Scientist: A tyrosine in a loop near the end of the chain marks this site on the target, a DUF2493 domain-containing protein. The binder is a nanobody, numbered sequentially rather than by an antibody scheme.

The target sequence is MPVRIIVCGGRDYADRARVFEVLDKVHALRVIAEVIQGDAPGADSLAKEWAKARGIKHTDCPADLKSLGRRAGPVRNRYMLTLKPDGVVAFSGGRGTLDMCRAAQEAGVPVYRP

The starting nanobody is QGQLVESGGGLVQPGGSLRLSCADAGSIFGDYIMAWYRQAPGKERELVARIDFLGHAKYADFVKGRFTISRDNAKSTLYLQMNSLKPEDTAMYYCARQPLFSREEDAYWGQGTRVTVSA

Predicted starting complex, target first:
Amino acid sequence: MPVRIIVCGGRDYADRARVFEVLDKVHALRVIAEVIQGDAPGADSLAKEWAKARGIKHTDCPADLKSLGRRAGPVRNRYMLTLKPDGVVAFSGGRGTLDMCRAAQEAGVPVYRP
Amino acid sequence: QGQLVESGGGLVQPGGSLRLSCADAGSIFGDYIMAWYRQAPGKERELVARIDFLGHAKYADFVKGRFTISRDNAKSTLYLQMNSLKPEDTAMYYCARQPLFSREEDAYWGQGTRVTVSA
Repeated sequence: MPVRIIVCGGRDYADRARVFEVLDKVHALRVIAEVIQGDAPGADSLAKEWAKARGIKHTDCPADLKSLGRRAGPVRNRYMLTLKPDGVVAFSGGRGTLDMCRAAQEAGVPVYRP
Repeated sequence: QGQLVESGGGLVQPGGSLRLSCADAGSIFGDYIMAWYRQAPGKERELVARIDFLGHAKYADFVKGRFTISRDNAKSTLYLQMNSLKPEDTAMYYCARQPLFSREEDAYWGQGTRVTVSA
């Protein structure tokens, strides 16, 4: 069965080659049907770039900073989980990435941390 | 699919070394995320090290460079090289394998191998 995955990581994550290596291998093992990401700089943008380069559907879930302030990230992360993803790929990151991983664990969504 | 069989445990003095092995006969070993866990008497099972299908390893903080996880996909075998062993490393050591994006409760566990570090 093809999988729908959330990809997250730091806003300063810049290792494009690493993102492509990991997502290519995940795709080979589980056939990725859709990449869901938070549309932030860094890991999110690289995952979106990967999806575009491979002709794979991407879904952007930006945080609503104007309406929600510092709660925008955590709220957006939980919204992404309502899309019923099969897993999370979490590249290196800060508090936002740790929140995404915690939320996924609470929702029973497996997390792979490359 | 095959069972995970750990070996290489034993009694060792502080500062000593052991190499644990985990054999996985009859499976597509290379597609799994593999891990070592440990459980001391009266304590919860805890992650020691994890190695993914690309060979990238992550370690628990208490390892502090003393242990090395590795895998040999041709032999379907996982290893844990344990150096500079301390009495607090005394535990039952378990091998685990997990397919990508399976739930943690769906991991396969071995029966374990005992490591005792004492004078």

What happens with Phe53Trp in the binder's CDR2?

Colleague: All the structures and outcomes here are computed predictions, untested by experiment. Phe53Trp is predicted to bind far worse than the start. Phe53 lies against the target's Lys25, Leu29 and Tyr112, whereas the tryptophan variant cannot be placed reliably. The larger ring may not fit between helix and tyrosine.

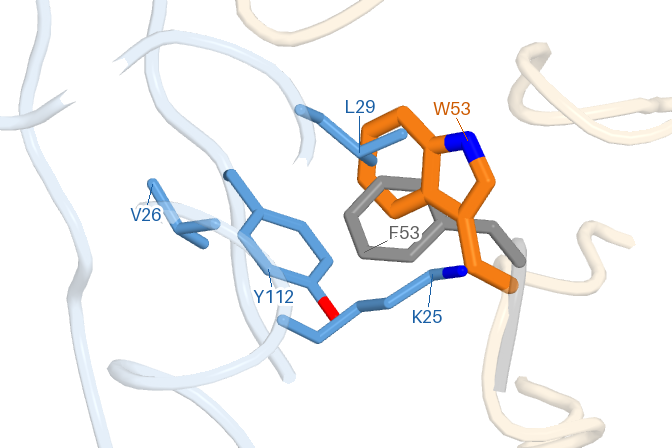
Phe53Trp with target Lys25, Val26, Leu29 and Tyr112; old side chains are gray, new ones orange and target residues blue. Dashes in these pictures mark polar contacts in a single prediction; the text goes by what most predictions agree on, which may be fewer bonds.

Scientist: And Ile33Phe in CDR1 with Phe53Pro?

Colleague: Predicted binding is much worse. Both original residues touch target Tyr112, and no dependable pose remains. Proline removes a ring and constrains the backbone, while phenylalanine adds bulk at 33; either could be responsible.

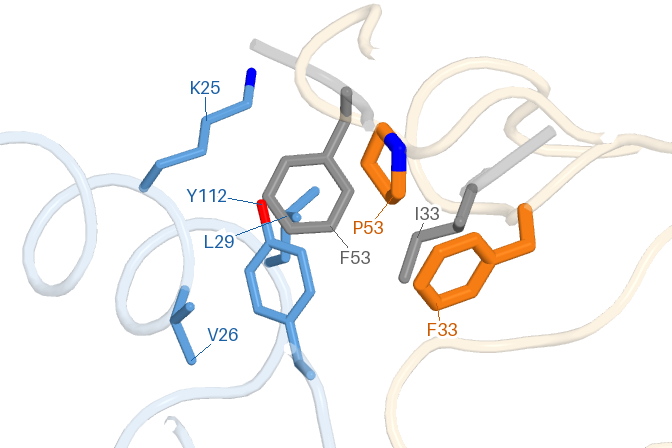
Ile33Phe and Phe53Pro beside target Lys25, Val26, Leu29 and Tyr112.

Scientist: What about Phe53Glu?

Colleague: It too is predicted to bind far worse, with an uncertain pose. Glutamate could in principle pair with target Lys25, but probably cannot replace the ring's nonpolar contact with Leu29 and Tyr112.

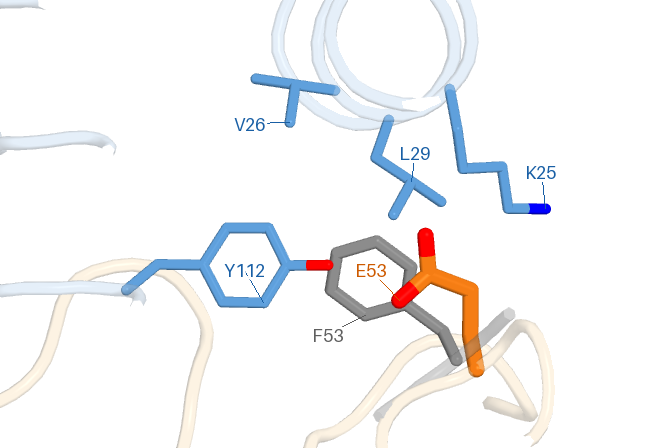
Phe53Glu among target Lys25, Val26, Leu29 and Tyr112.

Scientist: How does Leu100Asp in CDR3 fare?

Colleague: Far worse, by prediction. Leu100 rests on target Val26 and Tyr112, and its backbone hydrogen-bonds to Arg30. The variant has no reliable placement, plausibly because burying a charge there is costly.

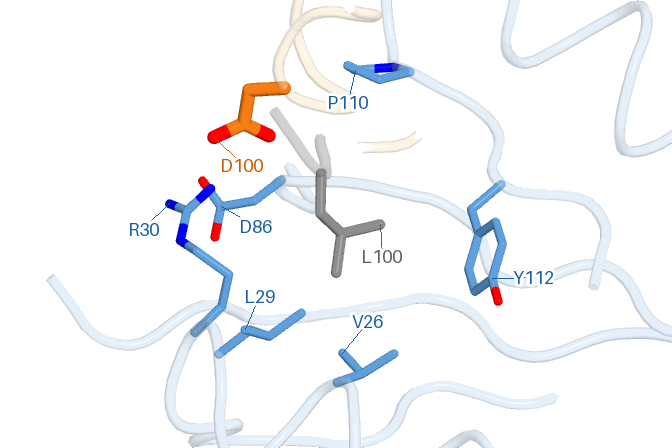
Leu100Asp near target Val26, Arg30 and Tyr112.

Scientist: And His56Gln in CDR2?

Colleague: Predicted binding is about the same, so the start remains the working design. Histidine contacts and hydrogen-bonds to target Arg18; glutamine only grazes Arg18 and Pro114. Binder Lys58 also loses its hydrogen bond to the target's Pro114 backbone, suggesting these polar contacts contribute little.

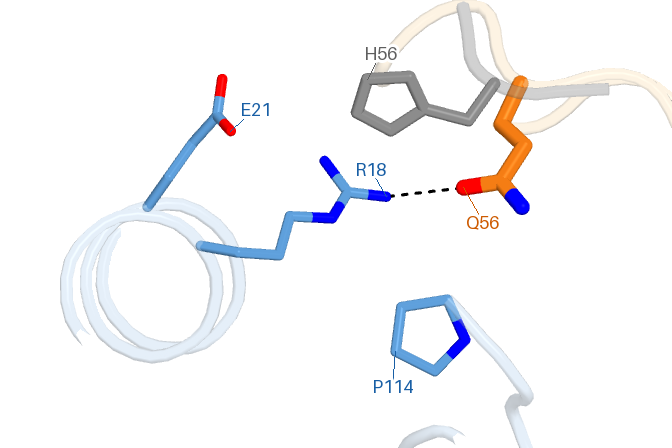
His56Gln with target Arg18, Glu21 and Pro114.

Scientist: What do Asp52Val in CDR2 and Ser102Val in CDR3 do?

Colleague: Together they make predicted binding much worse, leaving no clear pose. Asp52 sits against target Tyr112 and hydrogen-bonds to it, while Ser102 just brushes target Pro110. Valine's side chain cannot make that bond, a possible cause, though the substitutions are not separated.

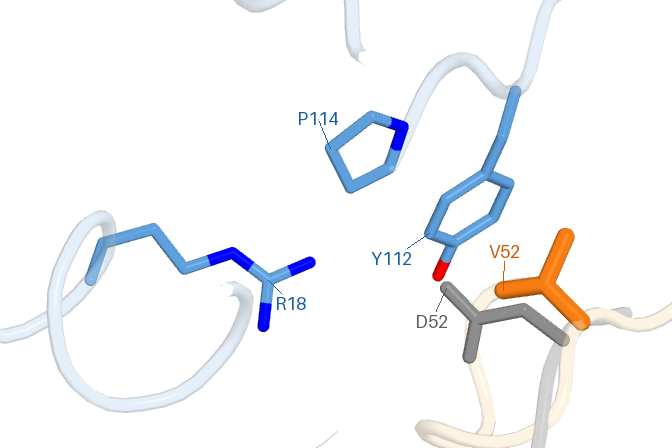
Asp52Val beside target Arg18, Tyr112 and Pro114.

Scientist: How about Ser102Phe with Arg103Ile?

Colleague: This design is predicted to bind far worse. The original CDR3 residues skim target Pro110, with Arg103 also near Gly108, and the variant cannot be positioned with confidence. Such light contacts do not explain so large a loss.

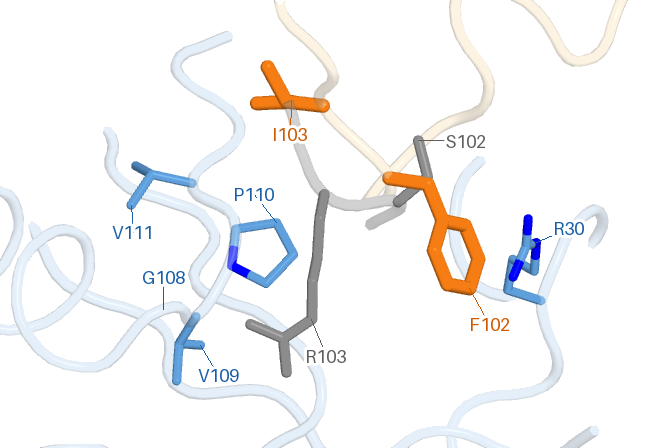
Ser102Phe and Arg103Ile near target Gly108, Val109 and Pro110.

Scientist: And Asp31Thr in CDR1 with Ser102Thr?

Colleague: The pair is predicted to bind better and enters the working design. Thr31 leans on target Leu29 as aspartate does, and Thr102 still only brushes target Pro110. A neutral residue may suit the leucine better, but the unchanged contacts single out neither substitution.

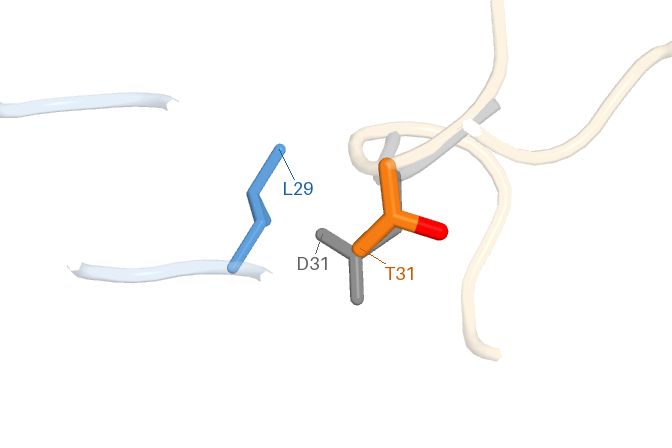
Asp31Thr beside target Leu29.

Scientist: What comes of Gly30Ser in CDR1 with Arg103Phe?

Colleague: Predicted binding hardly changes, and neither is kept. Position 30 makes no lasting target contact either way. Phe103 settles against target Gly108, Val109 and Pro110, a stretch arginine scarcely reaches, and binder Lys58 gains a hydrogen bond to the target's Arg113 backbone. Added contacts need not improve a design.

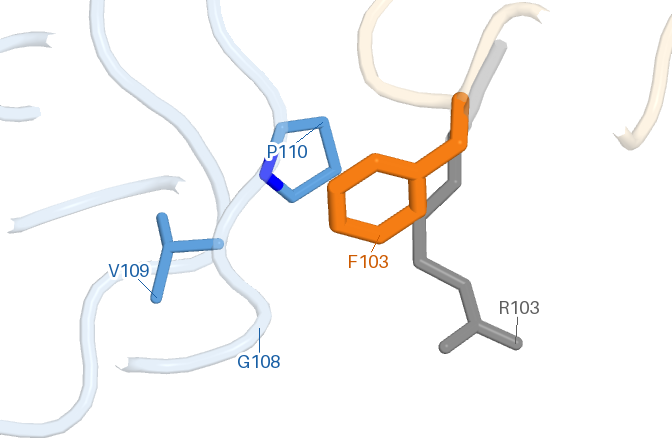
Arg103Phe with target Gly108, Val109 and Pro110.

Scientist: What about His56Ser, Pro99Ala, Arg103Phe and Glu105Ser together?

Colleague: Better binding is predicted, and all four carry forward. Phe103 again covers target Gly108, Val109 and Pro110, while Ser56 gives up the hydrogen bond to target Arg18. CDR3 positions 99 and 105 have no steady contact before or after. They might help the loop present the ring, but no single substitution can take the credit.

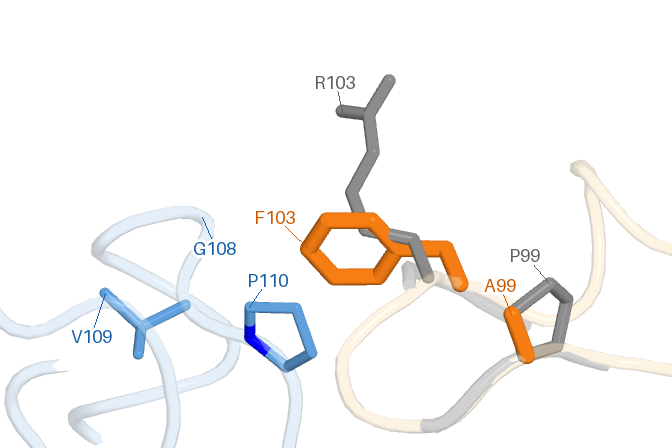
Arg103Phe and Pro99Ala with target Gly108, Val109 and Pro110.

Scientist: And Ser56Thr with Thr102Ile?

Colleague: That is predicted to bind worse than the new working design. Thr56 hydrogen-bonds to target Arg18, which serine only grazes, and Ile102, like threonine, hardly meets target Pro110. The contacts leave the decline unexplained.

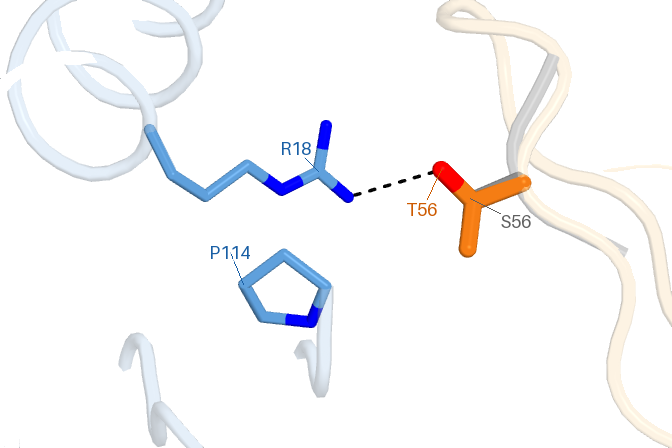
Ser56Thr near target Arg18 and Pro114.

Scientist: How do Gln98Gly and Phe103Gly in CDR3 fare?

Colleague: Predicted binding is far worse. Position 103 loses its hold on target Gly108 through Pro110, and 98 remains without steady contact. Other contacts shift: binder Leu54, Leu100 and Phe101 lose target Glu21, Val26 and Gly87 respectively, while Phe53 gains target Val26 and Phe101 gains target Val3 and Arg30. Besides removing a ring, two glycines may loosen the loop.

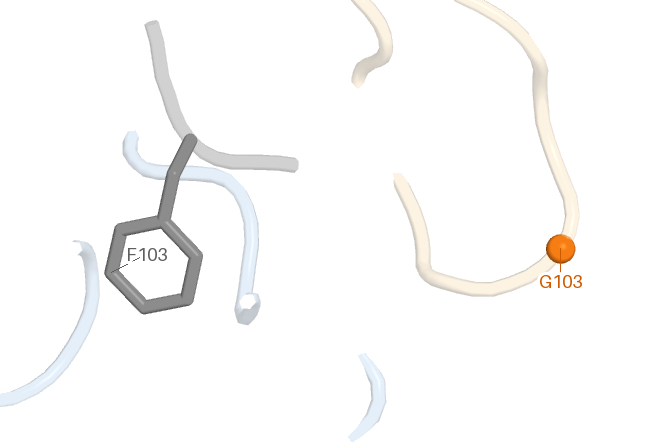
Phe103Gly, with the old binder laid onto the new pose and no target residue close enough to draw.

Scientist: What about Thr31Val, Phe53Val, Leu54Tyr and Phe103Tyr?

Colleague: The combination is predicted to bind much worse, without a trustworthy pose. All four original residues touch the target, with Leu54 against Glu21, Val22 and Lys25 of its helix. Losing Phe53 fits the earlier declines, although a bulky tyrosine at 54 or either other substitution could contribute.

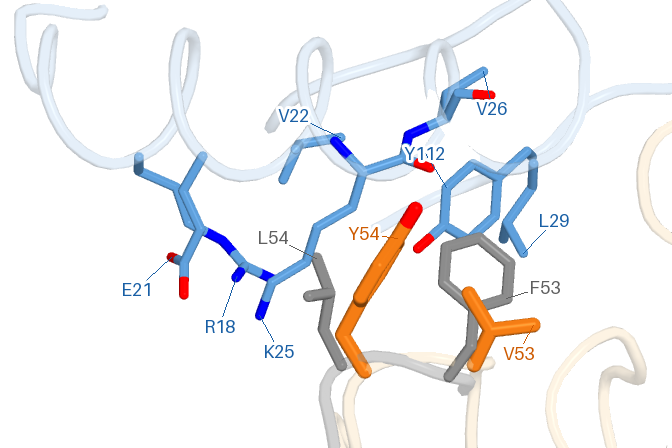
Leu54Tyr and Phe53Val near target Glu21, Val22, Lys25, Leu29 and Tyr112.

Scientist: And Asp52Phe with Phe101Leu?

Colleague: Far worse binding is expected, and the placement is uncertain. In CDR3, Phe101 nestles among target Ile5, Val26, Gly87 and Val89. Leucine may fill that nonpolar patch less fully, but Phe52 also cannot hydrogen-bond to target Tyr112, so the cause is unresolved.

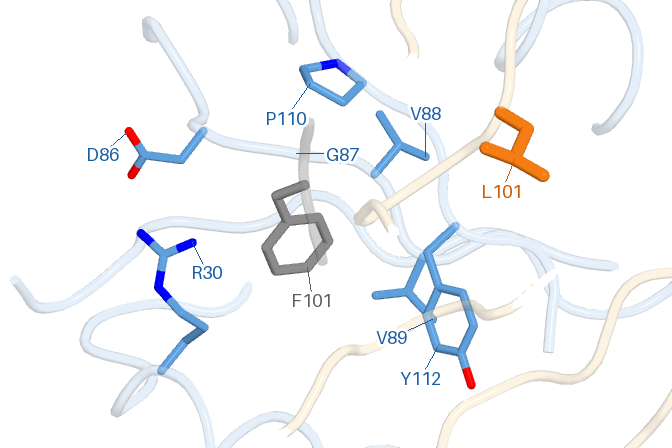
Phe101Leu near target Gly87, Val88, Val89 and Tyr112.

Scientist: What does Ile28Asp in CDR1 do?

Colleague: It is predicted to bind better and joins the working design. Neither residue makes steady target contact, so the interface offers no direct explanation. Aspartate might suit solvent exposure or the loop's shape better.

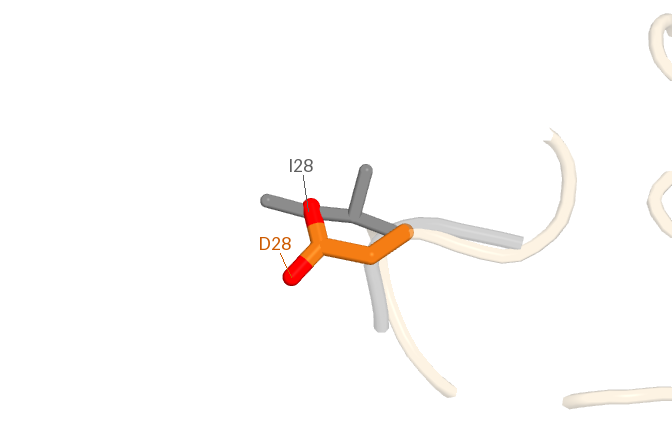
Ile28Asp, with no target residue close enough to draw.

Scientist: How about Asp52Phe with Leu100Phe?

Colleague: Modelled binding is much worse, and no convincing pose emerges. Both original residues meet target Tyr112, and Leu100 also meets Val26. Two new rings may crowd the tyrosine while removing its hydrogen-bond partner.

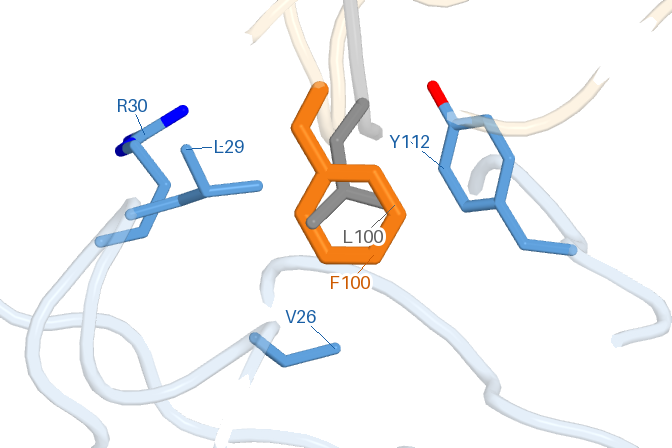
Leu100Phe among target Val26, Leu29, Arg30 and Tyr112.

Scientist: And Asp52Ala?

Colleague: On its own it is predicted to bind far worse, with no reliable pose. Alanine is too small to crowd target Tyr112, so the lost hydrogen bond is a likely cause. That fits valine and phenylalanine here too, since neither can supply it.

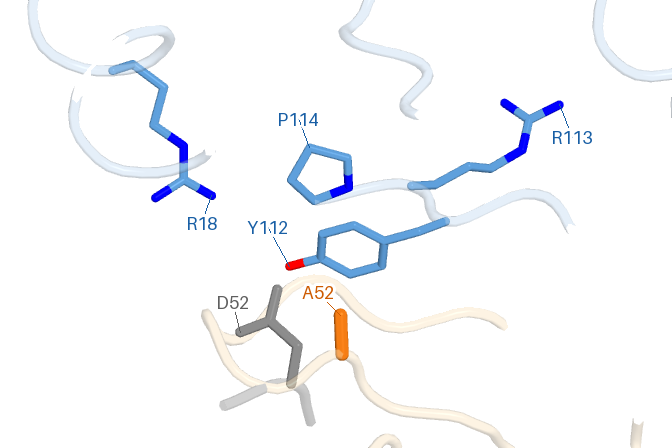
Asp52Ala with target Arg18, Tyr112, Arg113 and Pro114.

Scientist: Which design is best overall?

Colleague: The one carrying Ile28Asp, Asp31Thr, His56Ser, Pro99Ala, Ser102Thr, Arg103Phe and Glu105Ser. It is predicted to bind far better than the start, with a confidently modelled interface.

Its sequence is QGQLVESGGGLVQPGGSLRLSCADAGSDFGTYIMAWYRQAPGKERELVARIDFLGSAKYADFVKGRFTISRDNAKSTLYLQMNSLKPEDTAMYYCARQALFTFESDAYWGQGTRVTVSA

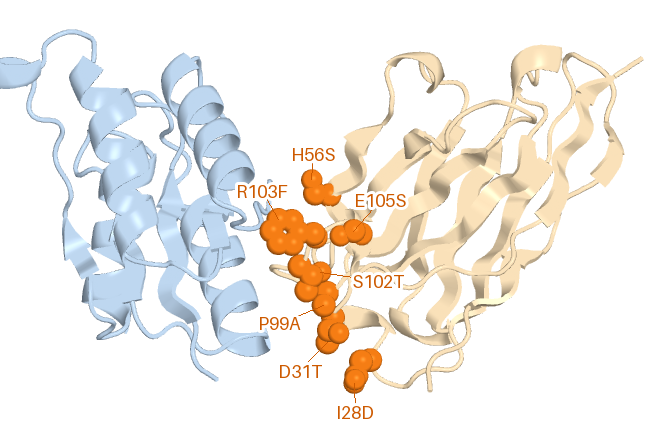
The final complex, with the target pale blue, the binder pale orange and side chains differing from the start as orange spheres.

Scientist: So what does this target want from a binder?

Colleague: The predictions favor surrounding target Tyr112 with a hydrogen-bonding Asp52 and nonpolar Ile33, Phe53 and Leu100. Binder Thr31, Phe53 and Leu54 cover the target's helix, Phe101 fills the patch around target Ile5 and Val89, and Phe103 lies along target Gly108 to Pro110, though its benefit appears only in combination. They also favor aspartate at binder position 28, without requiring a hydrogen bond from 56. They argue most clearly against removing Asp52, enlarging or charging Phe53, and putting aspartate at 100. Less certainly, since these substitutions come in pairs, they disfavor hydrophobic residues at 102 and glycines at 98 and 103.